User: What is the target, and where does the antibody sit on it?

Advisor: It is a DUF2147 domain-containing protein from Bacteroidota. The site is a lysine-rich set of strands and adjoining loops.

User: Here are the sequences.

Target: MKIAFAFCILFLSLTMHAQESLTGVWNMGQDNTKIKITEGKGIYEGRIASSDNADVKIGNLILKEVKLVDGKWKGKMYAPKKQEWFDAILKVEGKQLLVTVKSGWASQTLKWSKE

Starting antibody Fv: VH: EVQLVESGGGLIQPGGSLRLSCVVSGFTISDADVSWIRQAPGKGLEWVSVIWYDGDTYYADSVKGRFTISRDSSQNTLYLQMNSLRAEDTAVYYCARHTSNSDAWGQGTLVTVSS VL: DIQMTQSPSPLSASVGDRVTITCQASQDDGILVNWYQQKPGKAPKLLIHDTDDLAAGVPSRFSGSGSGTDFTFTISSLQPEDIATYYCQQGNVSGMTFGGGTKVEIK

Modelled complex:
């Protein structure tokens, strides 16, 4: 029973990780800034949920128009320093969300942690 | 309808200076991300410099401190000022415009640095 | 700086052959790889962007794949007009790096 119970917990844990969606709260790392990703009709948005930086505006839209396109999560991410939206590709890898921001040939990948 | 035309190449001695021009049409230079990319005879492609739409500039290590990228929005023209030229700077120099799913290149201008 | 190592170079194949070119990055920084075609005496042309997406107007016989440090460019059925040198490329806001190129020739 204890071994079988532990095996059931392991299966649930693996199943939960394998089925994790974009939704939830993700930590950007810097300033303990947390992004809440929500879904409506297959479209995902991300908004600042909290931050240790007082200059960060809670509720600001950071991810928009995120949807599944040819097996990839594609959308836009806001870059506050540039005051612009850039194309983004999102990928869930275990407890991390990889957010690749791109402009032309240039890209940068950010790693956000599941909360 | 997008066109880029390089000019200003030629034969120069080591230590000399040249300014390359790239006149563009079909888009506004100040709204675009544009690069200089070079190719030595019989060799591969080497990125030289970029000016981003917001005016930020970056350079390959091999040219830092010697080359300056700039643009003139009133003439719709990209420039590359090349100082302290060396034999290894001998190449065809291309200007290129980058977008997320396409590119446009000029035909190139040859710079030969030789004694 | 991330270095990109292409192989093979050169490559000879027959019309109709499947052609595969590989590109290996020196680091895995979560990069995206673009692929360019350059015909003799011409400027390069973008074929594949973001590792596996076709650029506008590019025929579907061209494809890309890969992740981490290993990236692959494929021509599913080589055509005579595909004779060219192919380059992989990656970059970030501060610069880009090309692979050394693969010259594709017809046997």
């Amino acid at each position: 029973m204890k071994i079988a119970f532990a095996f059931c917990i392991l299966f649930l844990s693996l199943t939960m990780h394998a089925q994790e969606s974009l939704t939830g709260v993700w930590n950007m790392g810097q300033d303990n800034t947390k992004i809440k990703i929500t879904e409506g009709k297959g479209i995902y948005e991300g908004r600042i949920a909290s931050s240790d930086n007082a200059d960060v505006k809670i509720g600001n839209l950071i991810l928009k128009e995120v949807k599944l396109v040819d097996g990839k999560w594609k959308g836009k991410m806001y870059a506050p320093k540039k005051q612009e939206w850039f194309d983004a590709i999102l990928k869930v890898e275990g407890k991390q969300l990889l957010v690749t921001v791109k402009s032309g040939w240039a890209s940068q990948t950010l790693k956000w942690s599941k909360e | 309808e997008v066109q880029l035309v390089e000019s200003g190449g030629g034969l120069i001695q080591p230590g000399g200076s040249l300014r390359l021009s790239c006149v563009v049409s079909g888009f506004t230079i100040s709204d675009a991300d544009v690069s200089w990319i070079r190719q030595a005879p019989g060799k591969g492609l080497e990125w030289v410099s970029v000016i981003w739409y917001d005016g930020d500039t970056y350079y390959a290590d091999s040219v830092k401190g010697r080359f300056t990228i700039s643009r003139d929005s009133s003439q719709n023209t990209l420039y590359l000022q090349m100082n302290s030229l060396r034999a290894e700077d001998t190449a065809v120099y291309y200007c290129a415009r980058h977008t997320s799913n396409s590119d446009a290149w000029g035909q190139g201008t040859l710079v030969t640095v030789s004694s | 700086d991330i270095q990109m190592t292409q192989s093979p170079s050169p490559l000879s194949a027959s019309v109709g052959d499947r052609v595969t070119i590989t590109c290996q990055a020196s680091q895995d920084d979560g990069i995206l790889v673009n692929w360019y075609q350059q015909k003799p005496g011409k400027a390069p042309k973008l074929l594949i962007h973001d590792t596996d997406d076709l650029a506008a107007g590019v025929p579907s016989r061209f494809s890309g794949s890969g992740s981490g440090t290993d990236f692959t460019f494929t021509i599913s059925s080589l055509q005579p007009e595909d004779i060219a040198t192919y380059y992989c490329q990656q970059g970030n806001v501060s610069g880009m790096t090309f692979g050394g190129g693969t010259k594709v020739e017809i046997k």

How do they meet?

Advisor: The structures and binding effects here are all computed, and would take experiments to confirm. Numbering runs sequentially along each chain; binder residues carry HC (heavy chain) or LC (light chain), and unprefixed residues are the target's. HC D54 and HC D56 pair with K82, while LC D50, LC D52 and LC D53 pair with K102, K72 and K74. HC H98 and LC M96 lie against W105. Each variant is compared with the parent, the best design so far.

User: What does LC V93->F do?

Advisor: It ranks better and becomes the parent. The CDR-L3 valine only grazes A106, whereas phenylalanine rests against K102, S103, A106 and Q108. That reach probably outweighs a lost hydrogen bond between HC Y53 and E84.

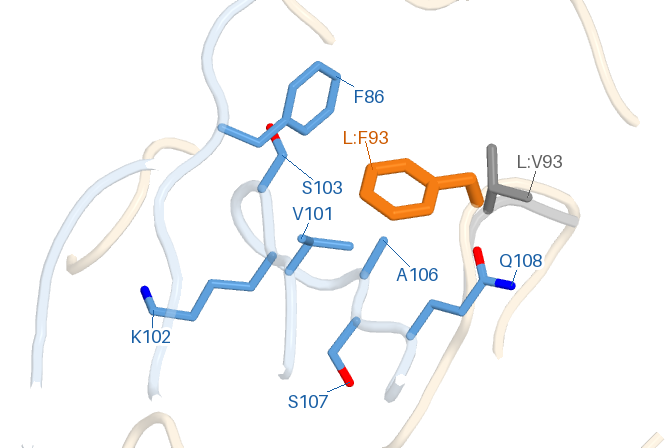
LC V93->F near K102, S103, A106 and Q108, with the old side chain gray, the new orange and target residues blue. In every panel, a dashed line is a polar contact in that particular model; the discussion ignores those that don't recur across predictions.

User: And next door, LC N92->Y?

Advisor: This variant underperforms in silico. Both residues merely brush A106 and S107, and LC I31 and LC L32 gain contacts with S107, so the contacts leave the drop unexplained.

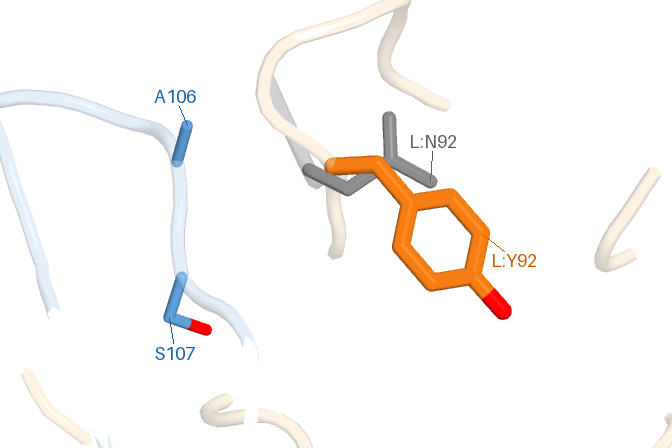
LC N92->Y beside A106 and S107.

User: What about HC W52->A in CDR-H2?

Advisor: It ranks far better and is carried forward. Tryptophan leans on A106; alanine hardly reaches W105. However, HC D33 now packs against W105 and hydrogen-bonds to the backbone of G104 and W105, although LC F93 leaves K102 and S103. Removing bulk may let this target loop settle closer.

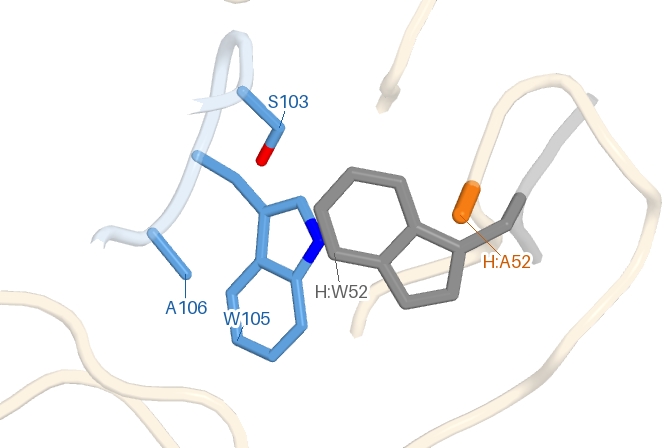
HC W52->A with S103, W105 and A106.

User: How does LC D53->E fare?

Advisor: It ranks about level, so aspartate stays. Either CDR-L2 acid forms salt bridges with K72 and K74. Glutamate adds packing on K72, but contacts slip elsewhere, including the HC S100 hydrogen bond to D87.

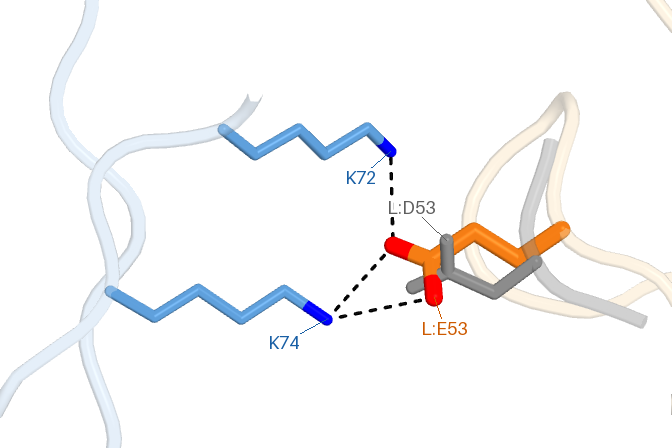
LC D53->E with K72 and K74.

User: And HC S100->Y in CDR-H3?

Advisor: The variant ranks worse. Serine hydrogen-bonds to D87 and, through its backbone, to K102. Tyrosine loses those bonds and only skims the area, suggesting that a large ring fits poorly.

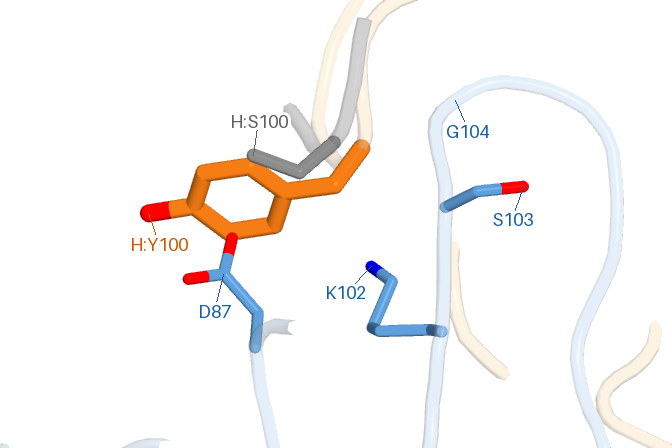
HC S100->Y near D87, K102 and G104.

User: What about HC S100->N + LC G91->A?

Advisor: The pair outperforms the parent in silico and replaces it. Asparagine keeps serine's bonds, packs against K102 and hydrogen-bonds to the G104 backbone, which HC D33 releases. Alanine keeps glycine's backbone bond with S107 and adds packing on W105 and A106, while LC M96 leaves W105. Neither replacement can be credited alone.

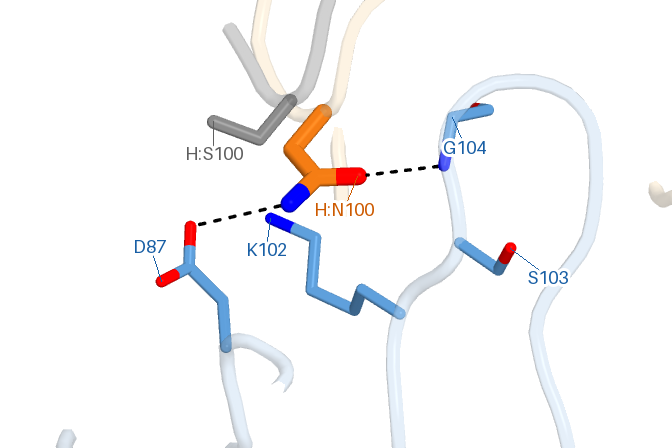
HC S100->N with D87, K102, S103 and G104.

User: What happens with LC G95->R?

Advisor: It ranks worse. Arginine, like glycine, scarcely meets W105, which trades contact with LC F93 for LC M96. An unpartnered positive charge may be unwelcome near this lysine-rich site.

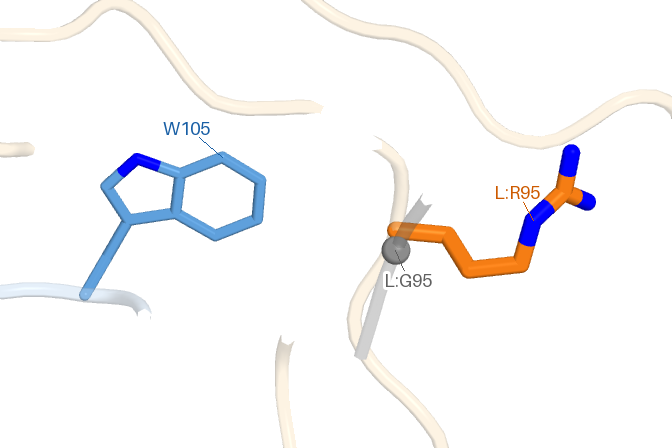
LC G95->R near W105.

User: And LC D50->Y in CDR-L2?

Advisor: In silico, it underperforms. Aspartate forms a salt bridge with K102, packs on I89 and K102, and bonds to K72 through its backbone. Tyrosine retains only the K102 packing, and LC D53 loses K74. The missing charge is a likely cause.

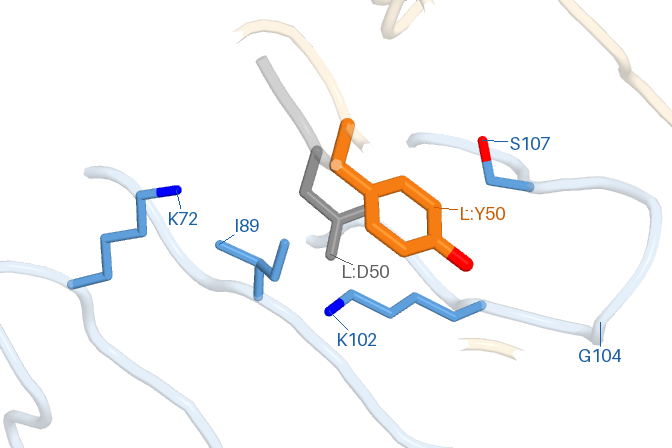
LC D50->Y with K72, I89 and K102.

User: What does LC F93->L give?

Advisor: The ranking is essentially unchanged, and phenylalanine stays. In this parent the ring lies against W105, A106 and Q108, which leucine touches only lightly. A sizeable hydrophobic residue seems sufficient, aromatic or not.

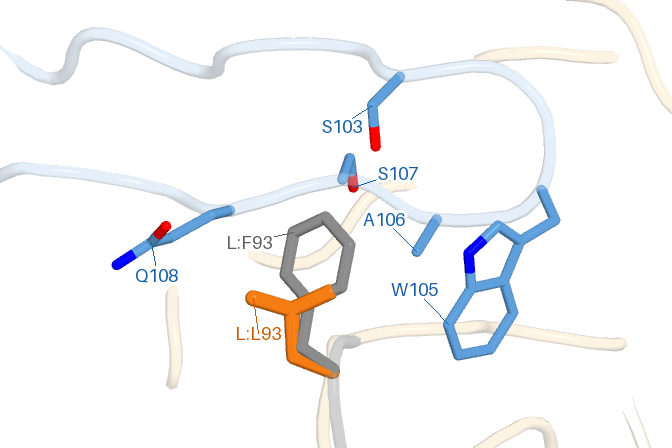
LC F93->L with W105, A106 and Q108.

User: And HC Y53->K?

Advisor: It ties with the parent and is not kept. Tyrosine's hydrogen bond and packing with E84 give way to a salt bridge, apparently a fair exchange.

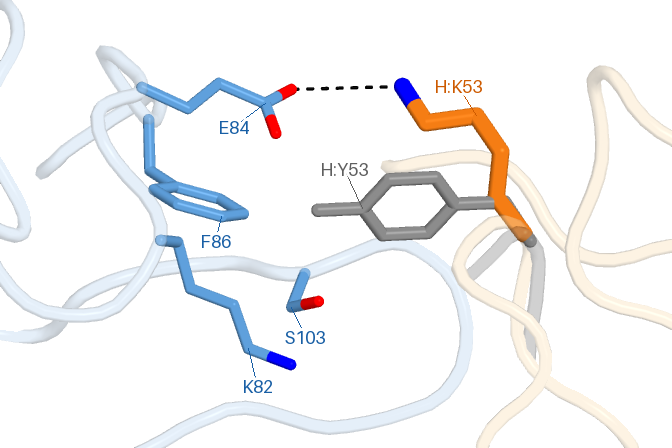
HC Y53->K near K82, E84 and F86.

User: How about HC N100->D?

Advisor: That ranks worse. Packing on K102 survives, but the hydrogen bonds to D87, K102 and G104 disappear. Aspartate has asparagine's shape without its donor group, and its charge probably repels D87.

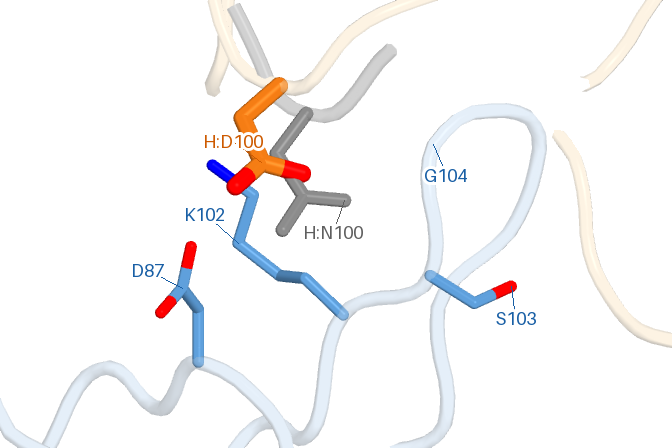
HC N100->D with D87, K102 and G104.

User: What of LC N92->T?

Advisor: It makes no clear difference, so asparagine remains. Both sit at the fringe of W105, A106 and S107. The position seems to tolerate a compact polar residue more readily than tyrosine.

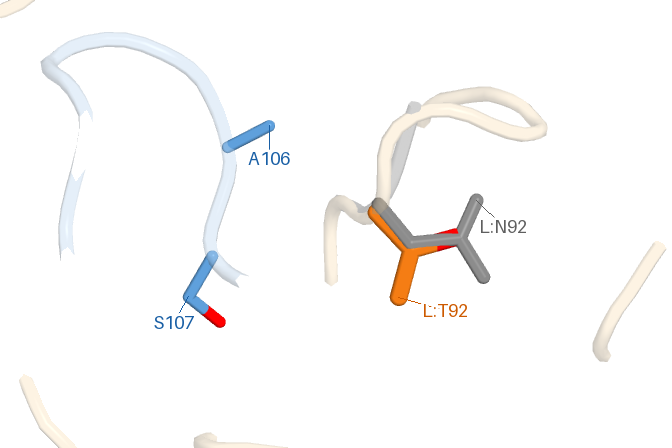
LC N92->T beside A106 and S107.

User: And HC D54->P?

Advisor: The variant ranks about the same and is set aside. Proline gives up the K82 salt bridge and makes no lasting contact. HC Y53 also loses its E84 hydrogen bond, while HC W47 gains packing on W105. These outer polar contacts may be dispensable, or compensated.

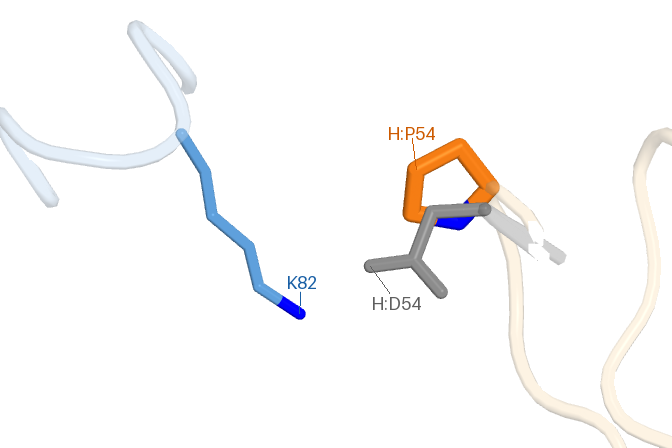
HC D54->P near K82.

User: What about LC H49->F in the framework?

Advisor: It is on a par with the parent, which stands. Either ring only grazes K102, so little changes directly.

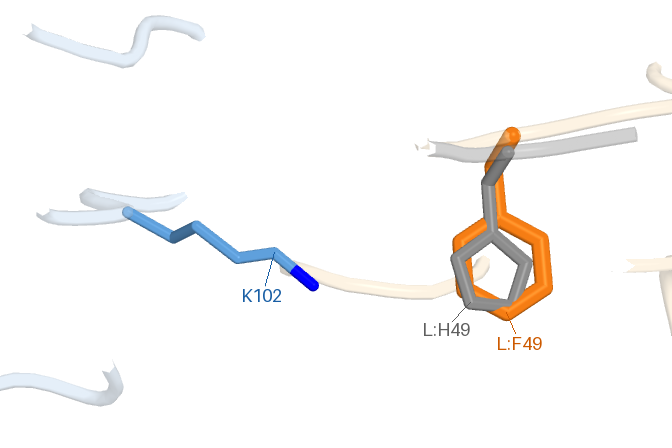
LC H49->F near K102.

User: And LC D50->R?

Advisor: It ranks far worse. Aspartate's contacts with K72, I89 and K102 vanish, as does the bridge from LC D53 to K74. Arginine puts a positive charge beside K102, which plausibly explains a steeper fall than with neutral tyrosine.

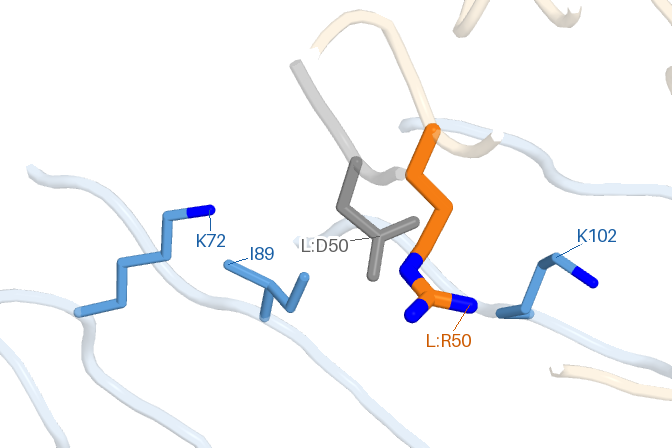
LC D50->R with K72, I89 and K102.

User: How does HC N100->L do?

Advisor: It underperforms by a wide margin in silico. Leucine packs against D87, K102 and S103 but makes none of asparagine's hydrogen bonds, and gains elsewhere do not rescue it. Covering D87 without a polar partner is probably costly.

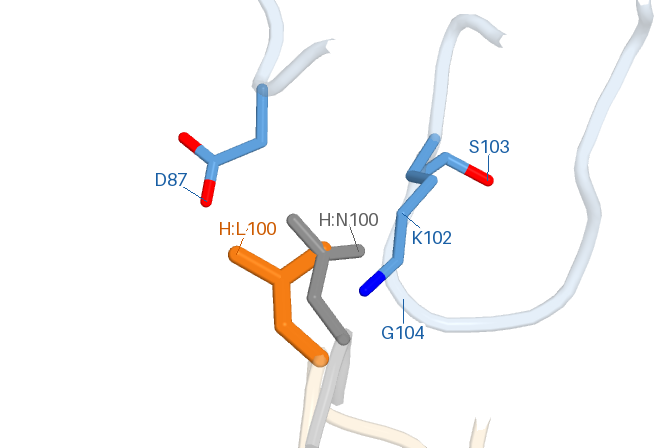
HC N100->L with D87, K102 and S103.

User: What about LC L32->I in CDR-L1?

Advisor: The ranking holds steady, and leucine stays. Isoleucine keeps the T100 packing and adds S107, while HC N100 loses its backbone bond to K102, perhaps cancelling the gain.

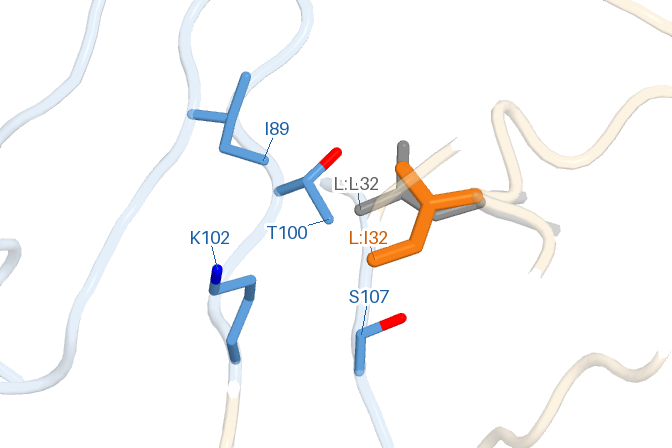
LC L32->I with T100, K102 and S107.

User: And LC G30->P?

Advisor: It ranks alongside the parent and is not adopted. Proline preserves glycine's backbone hydrogen bond to T109 and adds packing on L98, T109 and K111. The contacts do not show why this brings no advantage.

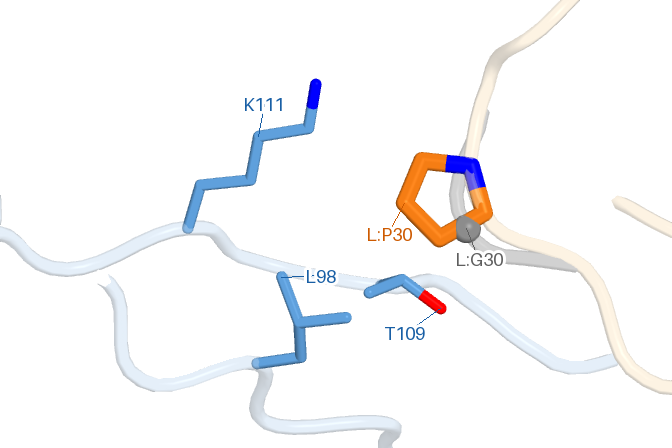
LC G30->P with L98, T109 and K111.

User: Which design comes out best?

Advisor: The one with HC W52->A + HC S100->N + LC G91->A + LC V93->F. It ranks far better than the start, and its interface is predicted with confidence.

Final sequences: VH: EVQLVESGGGLIQPGGSLRLSCVVSGFTISDADVSWIRQAPGKGLEWVSVIAYDGDTYYADSVKGRFTISRDSSQNTLYLQMNSLRAEDTAVYYCARHTNNSDAWGQGTLVTVSS VL: DIQMTQSPSPLSASVGDRVTITCQASQDDGILVNWYQQKPGKAPKLLIHDTDDLAAGVPSRFSGSGSGTDFTFTISSLQPEDIATYYCQQANFSGMTFGGGTKVEIK

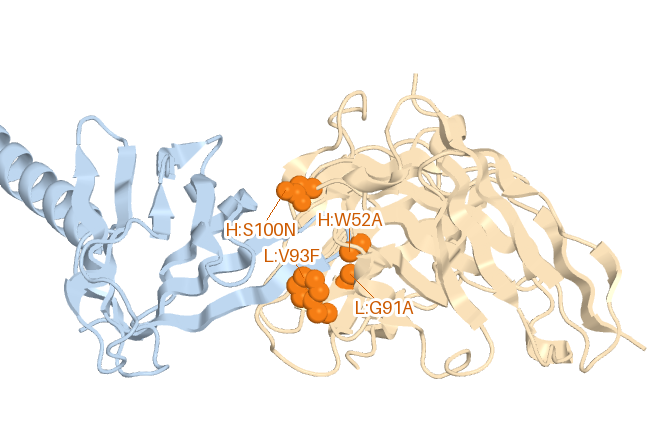
The final complex, target pale blue and binder pale orange, with side chains that differ from the start as orange spheres.

User: So what does this target want from a binder?

Advisor: The predictions favor a close fit around the target's G104 to A106 stretch. That means a small residue at HC 52, apparently making room for HC D33 to engage W105, and a sizeable hydrophobe at LC 93. HC V50, HC Y58, HC H98 and LC A91 also surround W105, though the alanine's own benefit is not isolated.

They also favor an acid at LC 50 facing K102, and a compact, neutral hydrogen-bond donor at HC 100 facing D87. Either acid serves at LC 53, opposite K72 and K74, and HC 53, HC 54, LC 30, LC 32 and LC 49 each tolerate the replacement tried. The choices predicted to hurt are tryptophan at HC 52, tyrosine or especially arginine at LC 50, tyrosine, aspartate or leucine at HC 100, tyrosine at LC 92 and arginine at LC 95.